Interviewer: The target is a DUF559 domain-containing protein from Clostridium botulinum: IYREIDFKNKFLKRIDIILNNILENGWNIDNLKLKNIIQNKFHLPEHQYSVCNNKYQIDFFFSKLKIICEFDEFRHKYQEKEDKKRMKDIIEYLSYKGGDCYYNNDKVLCEAYSDISIDIDNSDYTIIRIRDNDKDGVEKLIGVVLGKIFSLC

The starting binder is a nanobody, numbered sequentially along its chain: QVQLQESGGGLVQAGGSLRLSCAASGRTSGLFIMGWFRQAPGKEREFVAAVVWDDGFTYYADSVKGRFTISRDNAKNTVFLQMNSLKPEDTAVYYCAGIGLSASGSTLEVNNYWGKGTQVTVSS

Co-folded model of the target and the binder:
């Protein structure tokens, strides 16, 4: 419980500092796109995001980057078949196989329901699993997030 | 705390190729991005190419896309810049650069690391 919140707080602090440094030092091809990504908070996750009519919660969900991050407690690794079904259900729901998308019980536009004007291929989600005893876990998530951000620039 | 050392610069004819290397040493844990900048005489330093360290995603300035390739050595903290189809406009000092996090006491800081640069000269 508290390790997941500590992980979140470390990620949030570090990703902001890194992205501002990247912007200030010209590490990107298109500063305007990077500024827009930061302003629209694409780099920040929803914590404990409910999907599939509140059947499942995603530990850290980056909806615009299409990243699903699961923070696995060391002792909960034994339910592999149920976890694979859960992830399949989540991907199908997010890909419109289950119908409309909901956030806080309000109907929202899902990615596949969105206007075609978005110029990125939105068919695949990146799934990353971080163990709660991984000392490099925050850095691994930062790497995935940076890669997705720069793929949009 | 992190030292970057470039190598592989030199003089080459237009249309030729060069391969630059950059070795990172010291406290290299916490590096997130490594890449290359260049500075021609009388111009501002400009971004060339980078690789996101853990993810491996590579990206390039428009002026070098299709001609330059950045890569990394999976076993070492080393990046390479393969420069093909070189033009006189590519003449510059090329700097290896990196971004990392380091702890200083109880605070976390973002550090920008810079090599000393290597000269690349493309003759017409």
């Amino acid at each position: 419980i508290y390790r997941e919140i500590d992980f979140k707080n470390k990620f949030l602090k570090r990703i902001d500092i890194i992205l501002n440094n990247i912007l200030e030092n010209g590490w990107n091809i298109d500063n305007l796109k990077l500024k827009n990504i930061i302003q629209n908070k694409f780099h920040l996750p929803e914590h404990q995001y409910s999907v599939c009519n509140n059947k499942y919660q995603i530990d850290f969900f980056f909806s615009k980057l299409k990243i699903i991050c699961e923070f696995d407690e060391f002792r909960h690794k034994y339910q592999e078949k149920e976890d694979k079904k859960r992830m399949k259900d989540i991907i199908e729901y997010l890909s419109y196989k289950g119908g409309d998308c909901y956030y806080n019980n309000d109907k929202v536009l899902c990615e596949a329901y969105s206007d075609i004007s978005i110029d990125i291929d939105n068919s695949d989600y990146t799934i990353i699993r971080i163990r709660d005893n991984d000392k490099d876990g925050v850095e691994k998530l930062i790497g995935v997030v940076l890669g997705k951000i720069f793929s949009l620039c | 705390q992190v030292q970057l050392q470039e190598s592989g610069g030199g003089l080459v004819q237009a249309g030729g190729s060069l391969r630059l290397s950059c070795a990172a040493s010291g406290r290299t844990s916490g590096l997130f991005i490594m890449g290359w900048f260049r500075q021609a005489p009388g111009k501002e330093r400009e971004f060339v190419a980078a690789v996101v360290w853990d993810d491996g995603f590579t990206y390039y300035a428009d002026s070098v896309k299709g001609r330059f390739t950045i890569s990394r050595d999976n076993a070492k903290n080393t990046v390479f810049l393969q420069m093909n189809s070189l033009k006189p406009e590519d003449t510059a000092v090329y700097y290896c650069a990196g971004i990392g996090l380091s702890a200083s006491g109880s605070t976390l800081e973002v550090n920008n690391y810079w090599g000393k640069g290597t000269q690349v000269t493309v003759s017409s």

Designer: All structures and binding outcomes here are computed predictions, with no laboratory measurement behind them.

Interviewer: The first variant changes the binder's tyrosine 59 to proline. What happens?

Designer: This CDR2 tyrosine rests against target Ile29 and Phe150. The mutation is computed to be unfavorable. Proline keeps Phe150 but loses Ile29, probably lacking the reach to cover both.

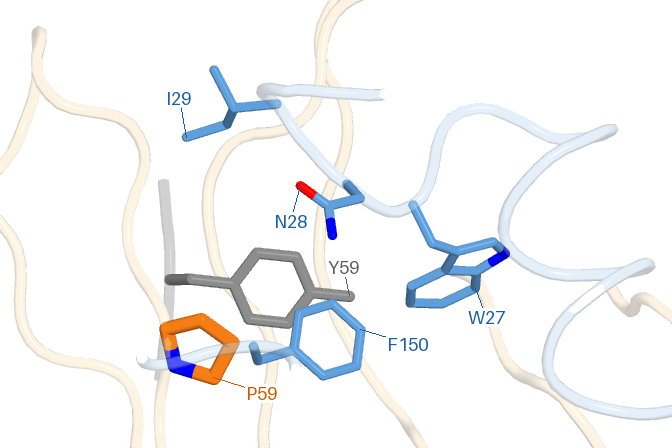
Tyrosine 59 to proline, with the old side chain gray, the new one orange, and target residues, including Ile29 and Phe150, blue. Here and below, any dashes link polar atoms that lie close in one sampled model; some don't hold up in repeat predictions, and the text doesn't count them.

Interviewer: What about alanine 97 to phenylalanine, isoleucine 99 to aspartate and leucine 108 to tyrosine, all in CDR3?

Designer: The first two touch target Trp27, the third target Arg14. This variant is computed to be strongly unfavorable, and no reliable binding arrangement emerges. Crowding Trp27 or burying a charge beside it could be responsible.

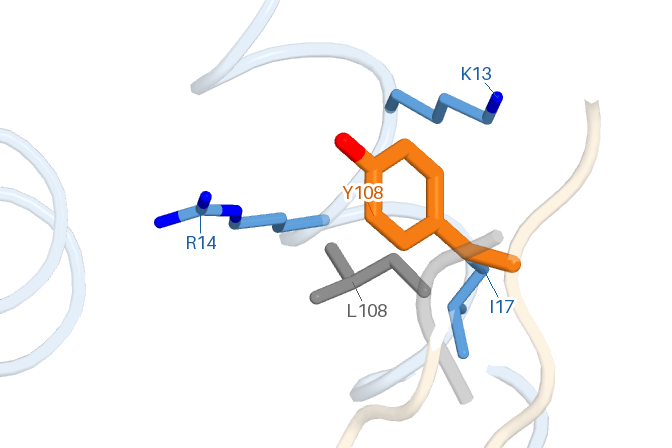
Leucine 108 to tyrosine, near target Lys13, Arg14 and Ile17.

Interviewer: And valine 52 to histidine, aspartate 54 to histidine and leucine 101 to tryptophan?

Designer: The valine meets target Gly143, Leu146 and Phe150, the aspartate grazes Glu139 and Lys140, and the leucine covers Arg14 and Ile18. Together the mutations are computed to be very unfavorable. Binder His54 and Trp101 gain contacts, but His52 keeps only target Leu146, and binder Ile33 loses target Phe150. A polar ring may suit that hydrophobic patch poorly.

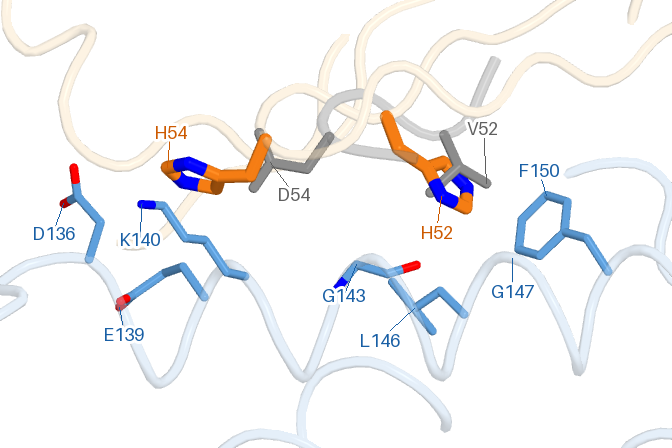
Valine 52 and aspartate 54 each to histidine, near target Asp136, Glu139, Leu146 and Phe150.

Interviewer: How does aspartate 54 to tyrosine fare alone?

Designer: Replacing that aspartate, which only brushes target Glu139 and Lys140, is computed to be favorable. This variant becomes the template, the basis for further mutations. The tyrosine lies against target Asp136, Glu139 and Lys140, and the binder shifts, bringing its framework Phe37 onto target Ile29 and Phe150. A large, neutral side chain probably covers this mostly acidic patch without repelling it.

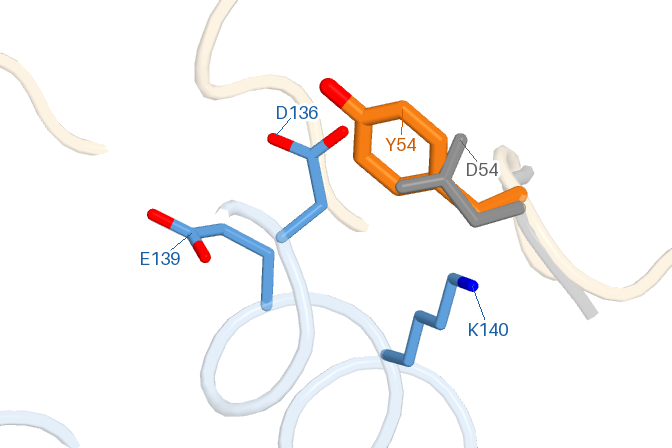
Aspartate 54 to tyrosine beside target Asp136, Glu139 and Lys140, with the old binder overlaid on the new pose.

Interviewer: What does glutamate 109 to serine do?

Designer: This CDR3 glutamate has no lasting contact with the target. Its replacement is computed to be unfavorable. Serine makes none either, though the binder shifts and its Phe37 leaves target Ile29 and Phe150. The local contacts don't explain the result.

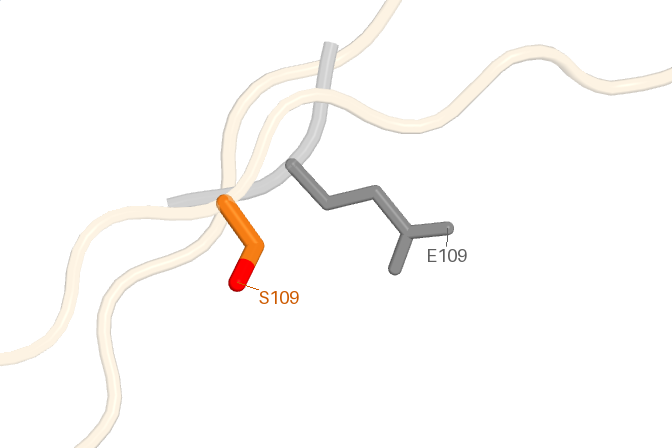
Glutamate 109 to serine, with no target residue close enough to draw.

Interviewer: Suppose the mutation is tyrosine 54 to arginine?

Designer: The tyrosine covers target Asp136, Glu139 and Lys140, and the swap is computed to be unfavorable. In a shifted pose, arginine forms a salt bridge with Asp136 and keeps Glu139, but loses Lys140. Covering the whole patch seems to matter more than pairing with one charge.

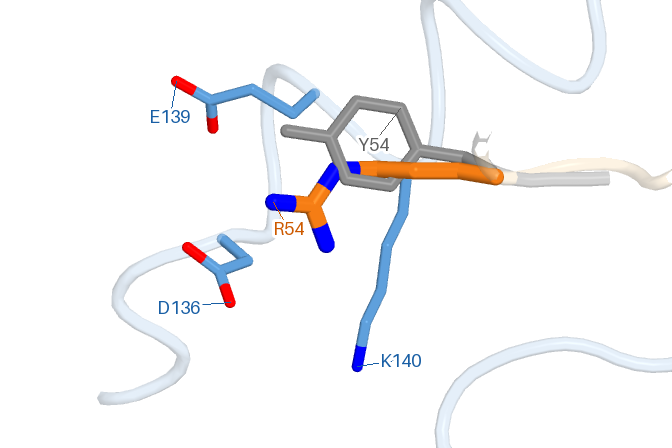
Tyrosine 54 to arginine beside target Asp136, Glu139 and Lys140, with the old binder overlaid on the new pose.

Interviewer: How about tyrosine 54 to glycine, glycine 100 to serine and asparagine 111 to alanine?

Designer: Only the tyrosine, on that same patch, has steady target contacts. The combination is computed to be unfavorable. The binder shifts, its Gly54 just skims target Gly143, and the other two still make no steady contact. Losing the ring is a plausible cause.

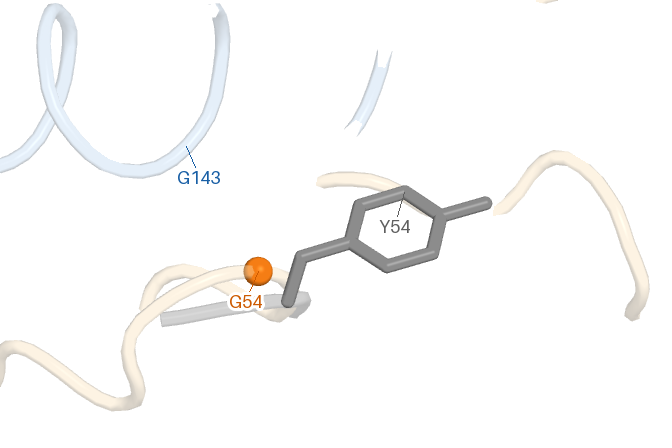
Tyrosine 54 to glycine near target Gly143, with the old binder overlaid on the new pose.

Interviewer: And phenylalanine 32 to isoleucine, leucine 108 to glycine and glutamate 109 to serine?

Designer: The CDR1 phenylalanine touches target Ile18, Glu139, Ile142 and Leu146; the leucine now meets Lys13, Arg14 and Ile17; the glutamate has no steady partner. This set is computed to be favorable and becomes the template. Isoleucine keeps all the ring's partners except Leu146, while glycine makes only glancing contact. The binder resettles, with its Ile33 and Phe47 on target Trp27. Smaller side chains may permit that seating, but similar shifts accompany unfavorable variants, and no single mutation can take the credit.

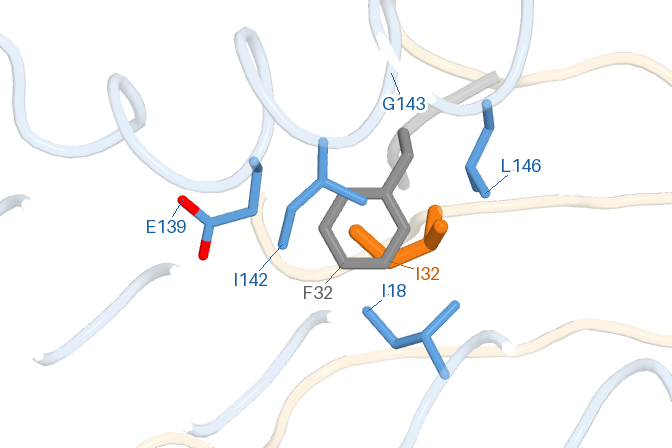
Phenylalanine 32 to isoleucine, among target Ile18, Glu139, Ile142 and Leu146.

Interviewer: What comes of alanine 103 to serine, threonine 107 to serine and asparagine 112 to serine?

Designer: Only the asparagine engages the target, through a hydrogen bond to its Asn21. The effect is computed to be about neutral, so the template stays. Binder Ser112 preserves that bond, which may explain the tolerance.

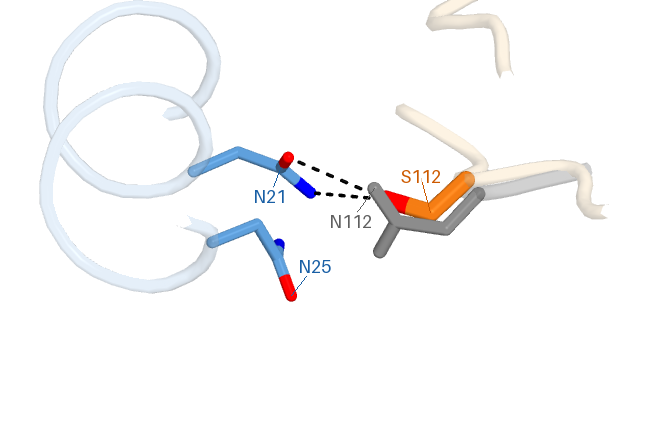
Asparagine 112 to serine, near target Asn21 and Asn25.

Interviewer: What about isoleucine 33 to glycine, tyrosine 54 to alanine and aspartate 55 to proline?

Designer: The isoleucine sits among target Ile22, Trp27, Leu146 and Phe150. The tyrosine covers its patch, now hydrogen-bonding to target Asp136, and the aspartate meets target Gly143 and Val144. These mutations are computed to be highly unfavorable, leaving no dependable pose. Stripping away two large side chains probably removes too much contact surface.

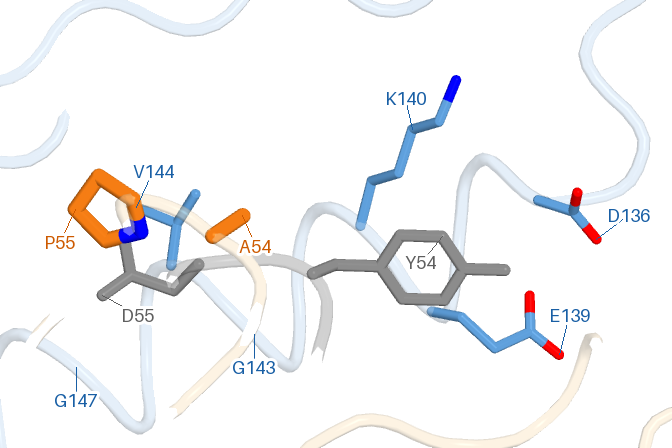
Tyrosine 54 to alanine and aspartate 55 to proline, near target Asp136, Lys140, Gly143 and Val144.

Interviewer: And tyrosine 54 to methionine, isoleucine 99 to leucine and glycine 108 to arginine?

Designer: The tyrosine holds the target's Asp136 patch, the isoleucine touches Trp27, and the glycine grazes Arg14 and Ile17. The variant is computed to be essentially neutral and is not kept. Methionine covers the same patch, suggesting the hydrogen bond is dispensable. Leucine adds target Ile18 and Asn21. Arginine forms a salt bridge with target Glu139 but lies near positive Arg14, so those effects may cancel.

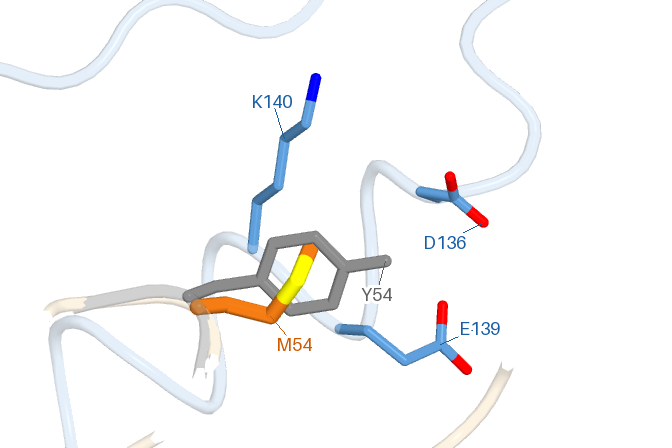
Tyrosine 54 to methionine, beside target Asp136, Glu139 and Lys140.

Interviewer: How do isoleucine 32 to leucine, tyrosine 54 to glycine and serine 104 to glycine fare?

Designer: The isoleucine contacts target Ile18, Glu139 and Ile142, the tyrosine covers its usual patch, and the serine brushes target Arg14. The result is computed to be strongly unfavorable. Leucine keeps the same partners, but binder Gly54 abandons the patch, and neighboring Asp55 loses its hold on target Gly143 and Val144. Lost bulk at 54 is again the likeliest cause, though not isolated.

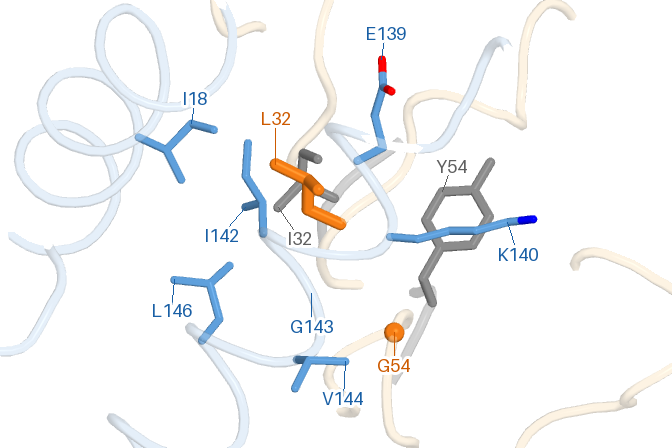
Isoleucine 32 to leucine and tyrosine 54 to glycine, near target Ile18, Glu139, Ile142 and Gly143.

Interviewer: What happens with glycine 30 to lysine, tyrosine 59 to arginine and serine 106 to glutamine?

Designer: The glycine scarcely reaches target Glu139. The tyrosine touches target Ile29 and Phe150 and hydrogen-bonds to Trp27's backbone, while the serine's backbone bonds to target Lys13. Overall this is computed to be roughly neutral, leaving the template unchanged. Lysine forms salt bridges with target Asp136 and Glu139, and arginine stays on Phe150 with new bonds to the target backbone. Losses, including the Lys13 bond, may offset these gains.

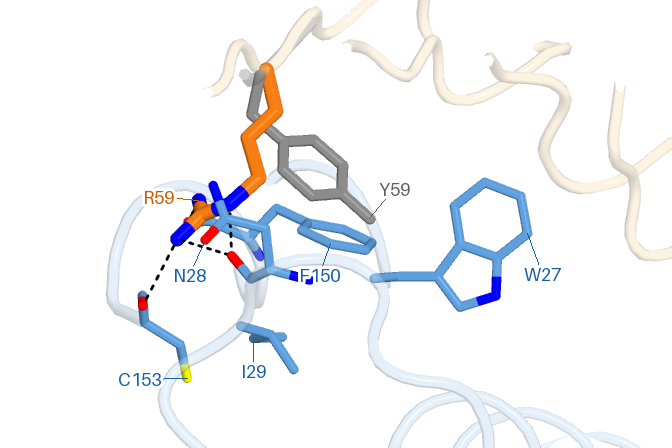
Tyrosine 59 to arginine, near target Trp27, Asn28, Ile29, Phe150 and Cys153.

Interviewer: And threonine 107 to serine alone?

Designer: The threonine has no stable target contact. Serine is computed to make little difference and is not carried forward. It only skims target Lys13 and Ile17, suggesting a peripheral position.

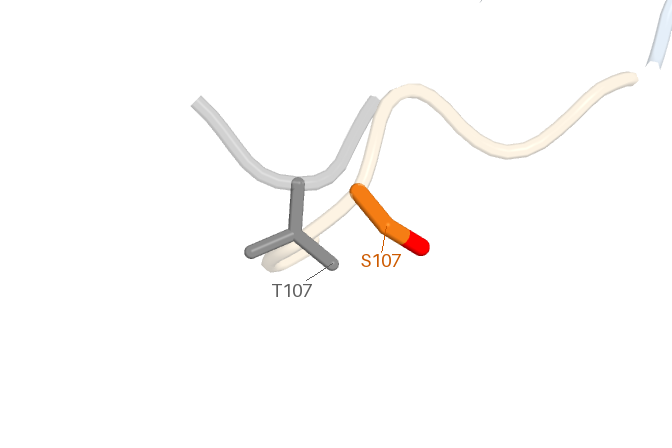
Threonine 107 to serine, with no target residue near enough to show.

Interviewer: What about tyrosine 54 to phenylalanine, aspartate 55 to proline and asparagine 112 to glycine?

Designer: The tyrosine and asparagine hydrogen-bond to target Asp136 and Asn21 respectively, and the aspartate rests on Gly143 and Val144. The change is computed to be about neutral. Both bonds vanish and proline makes only light contact, but phenylalanine settles on target Ile128, Lys140 and Val144. That more hydrophobic contact may compensate.

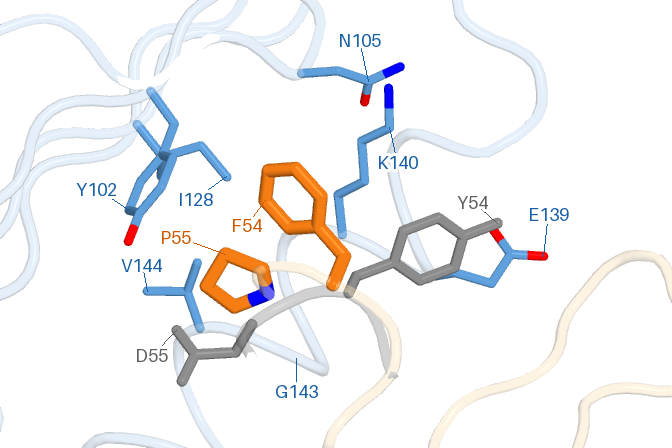
Tyrosine 54 to phenylalanine and aspartate 55 to proline, near target Ile128, Lys140, Gly143 and Val144.

Interviewer: Which design comes out best overall?

Designer: The template carrying phenylalanine 32 to isoleucine, aspartate 54 to tyrosine, leucine 108 to glycine and glutamate 109 to serine. It is computed to be far more favorable than the start, with a confidently predicted interface: QVQLQESGGGLVQAGGSLRLSCAASGRTSGLIIMGWFRQAPGKEREFVAAVVWYDGFTYYADSVKGRFTISRDNAKNTVFLQMNSLKPEDTAVYYCAGIGLSASGSTGSVNNYWGKGTQVTVSS

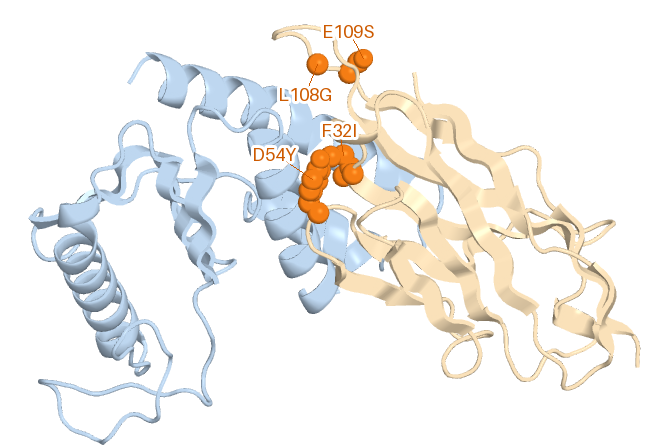
The final complex, with the target pale blue, the binder pale orange and side chains that differ from the start as orange spheres.

Interviewer: What does this target want from a binder?

Designer: The predictions favor a hydrophobic center: binder Ile33, Phe37, Phe47, Ala50, Ala97 and Ile99 around target Trp27, and binder Val52, Phe57 and Tyr59 around target Phe150. Binder Ile32, Leu101 and Val110 cover target Ile18.

The clearest preference is for a bulky, uncharged side chain at binder position 54: tyrosine, with methionine or phenylalanine tolerated in combinations. Position 59 appears to need reach, while the hydrogen bond from 112 seems optional, and extra salt bridges bring no evident gain.

The predictions argue against tiny or charged residues at 54 and proline at 59. Less certainly, because the mutations come in groups, they also disfavor glycine at 33, histidine at 52, bulk at 97 and charge at 99.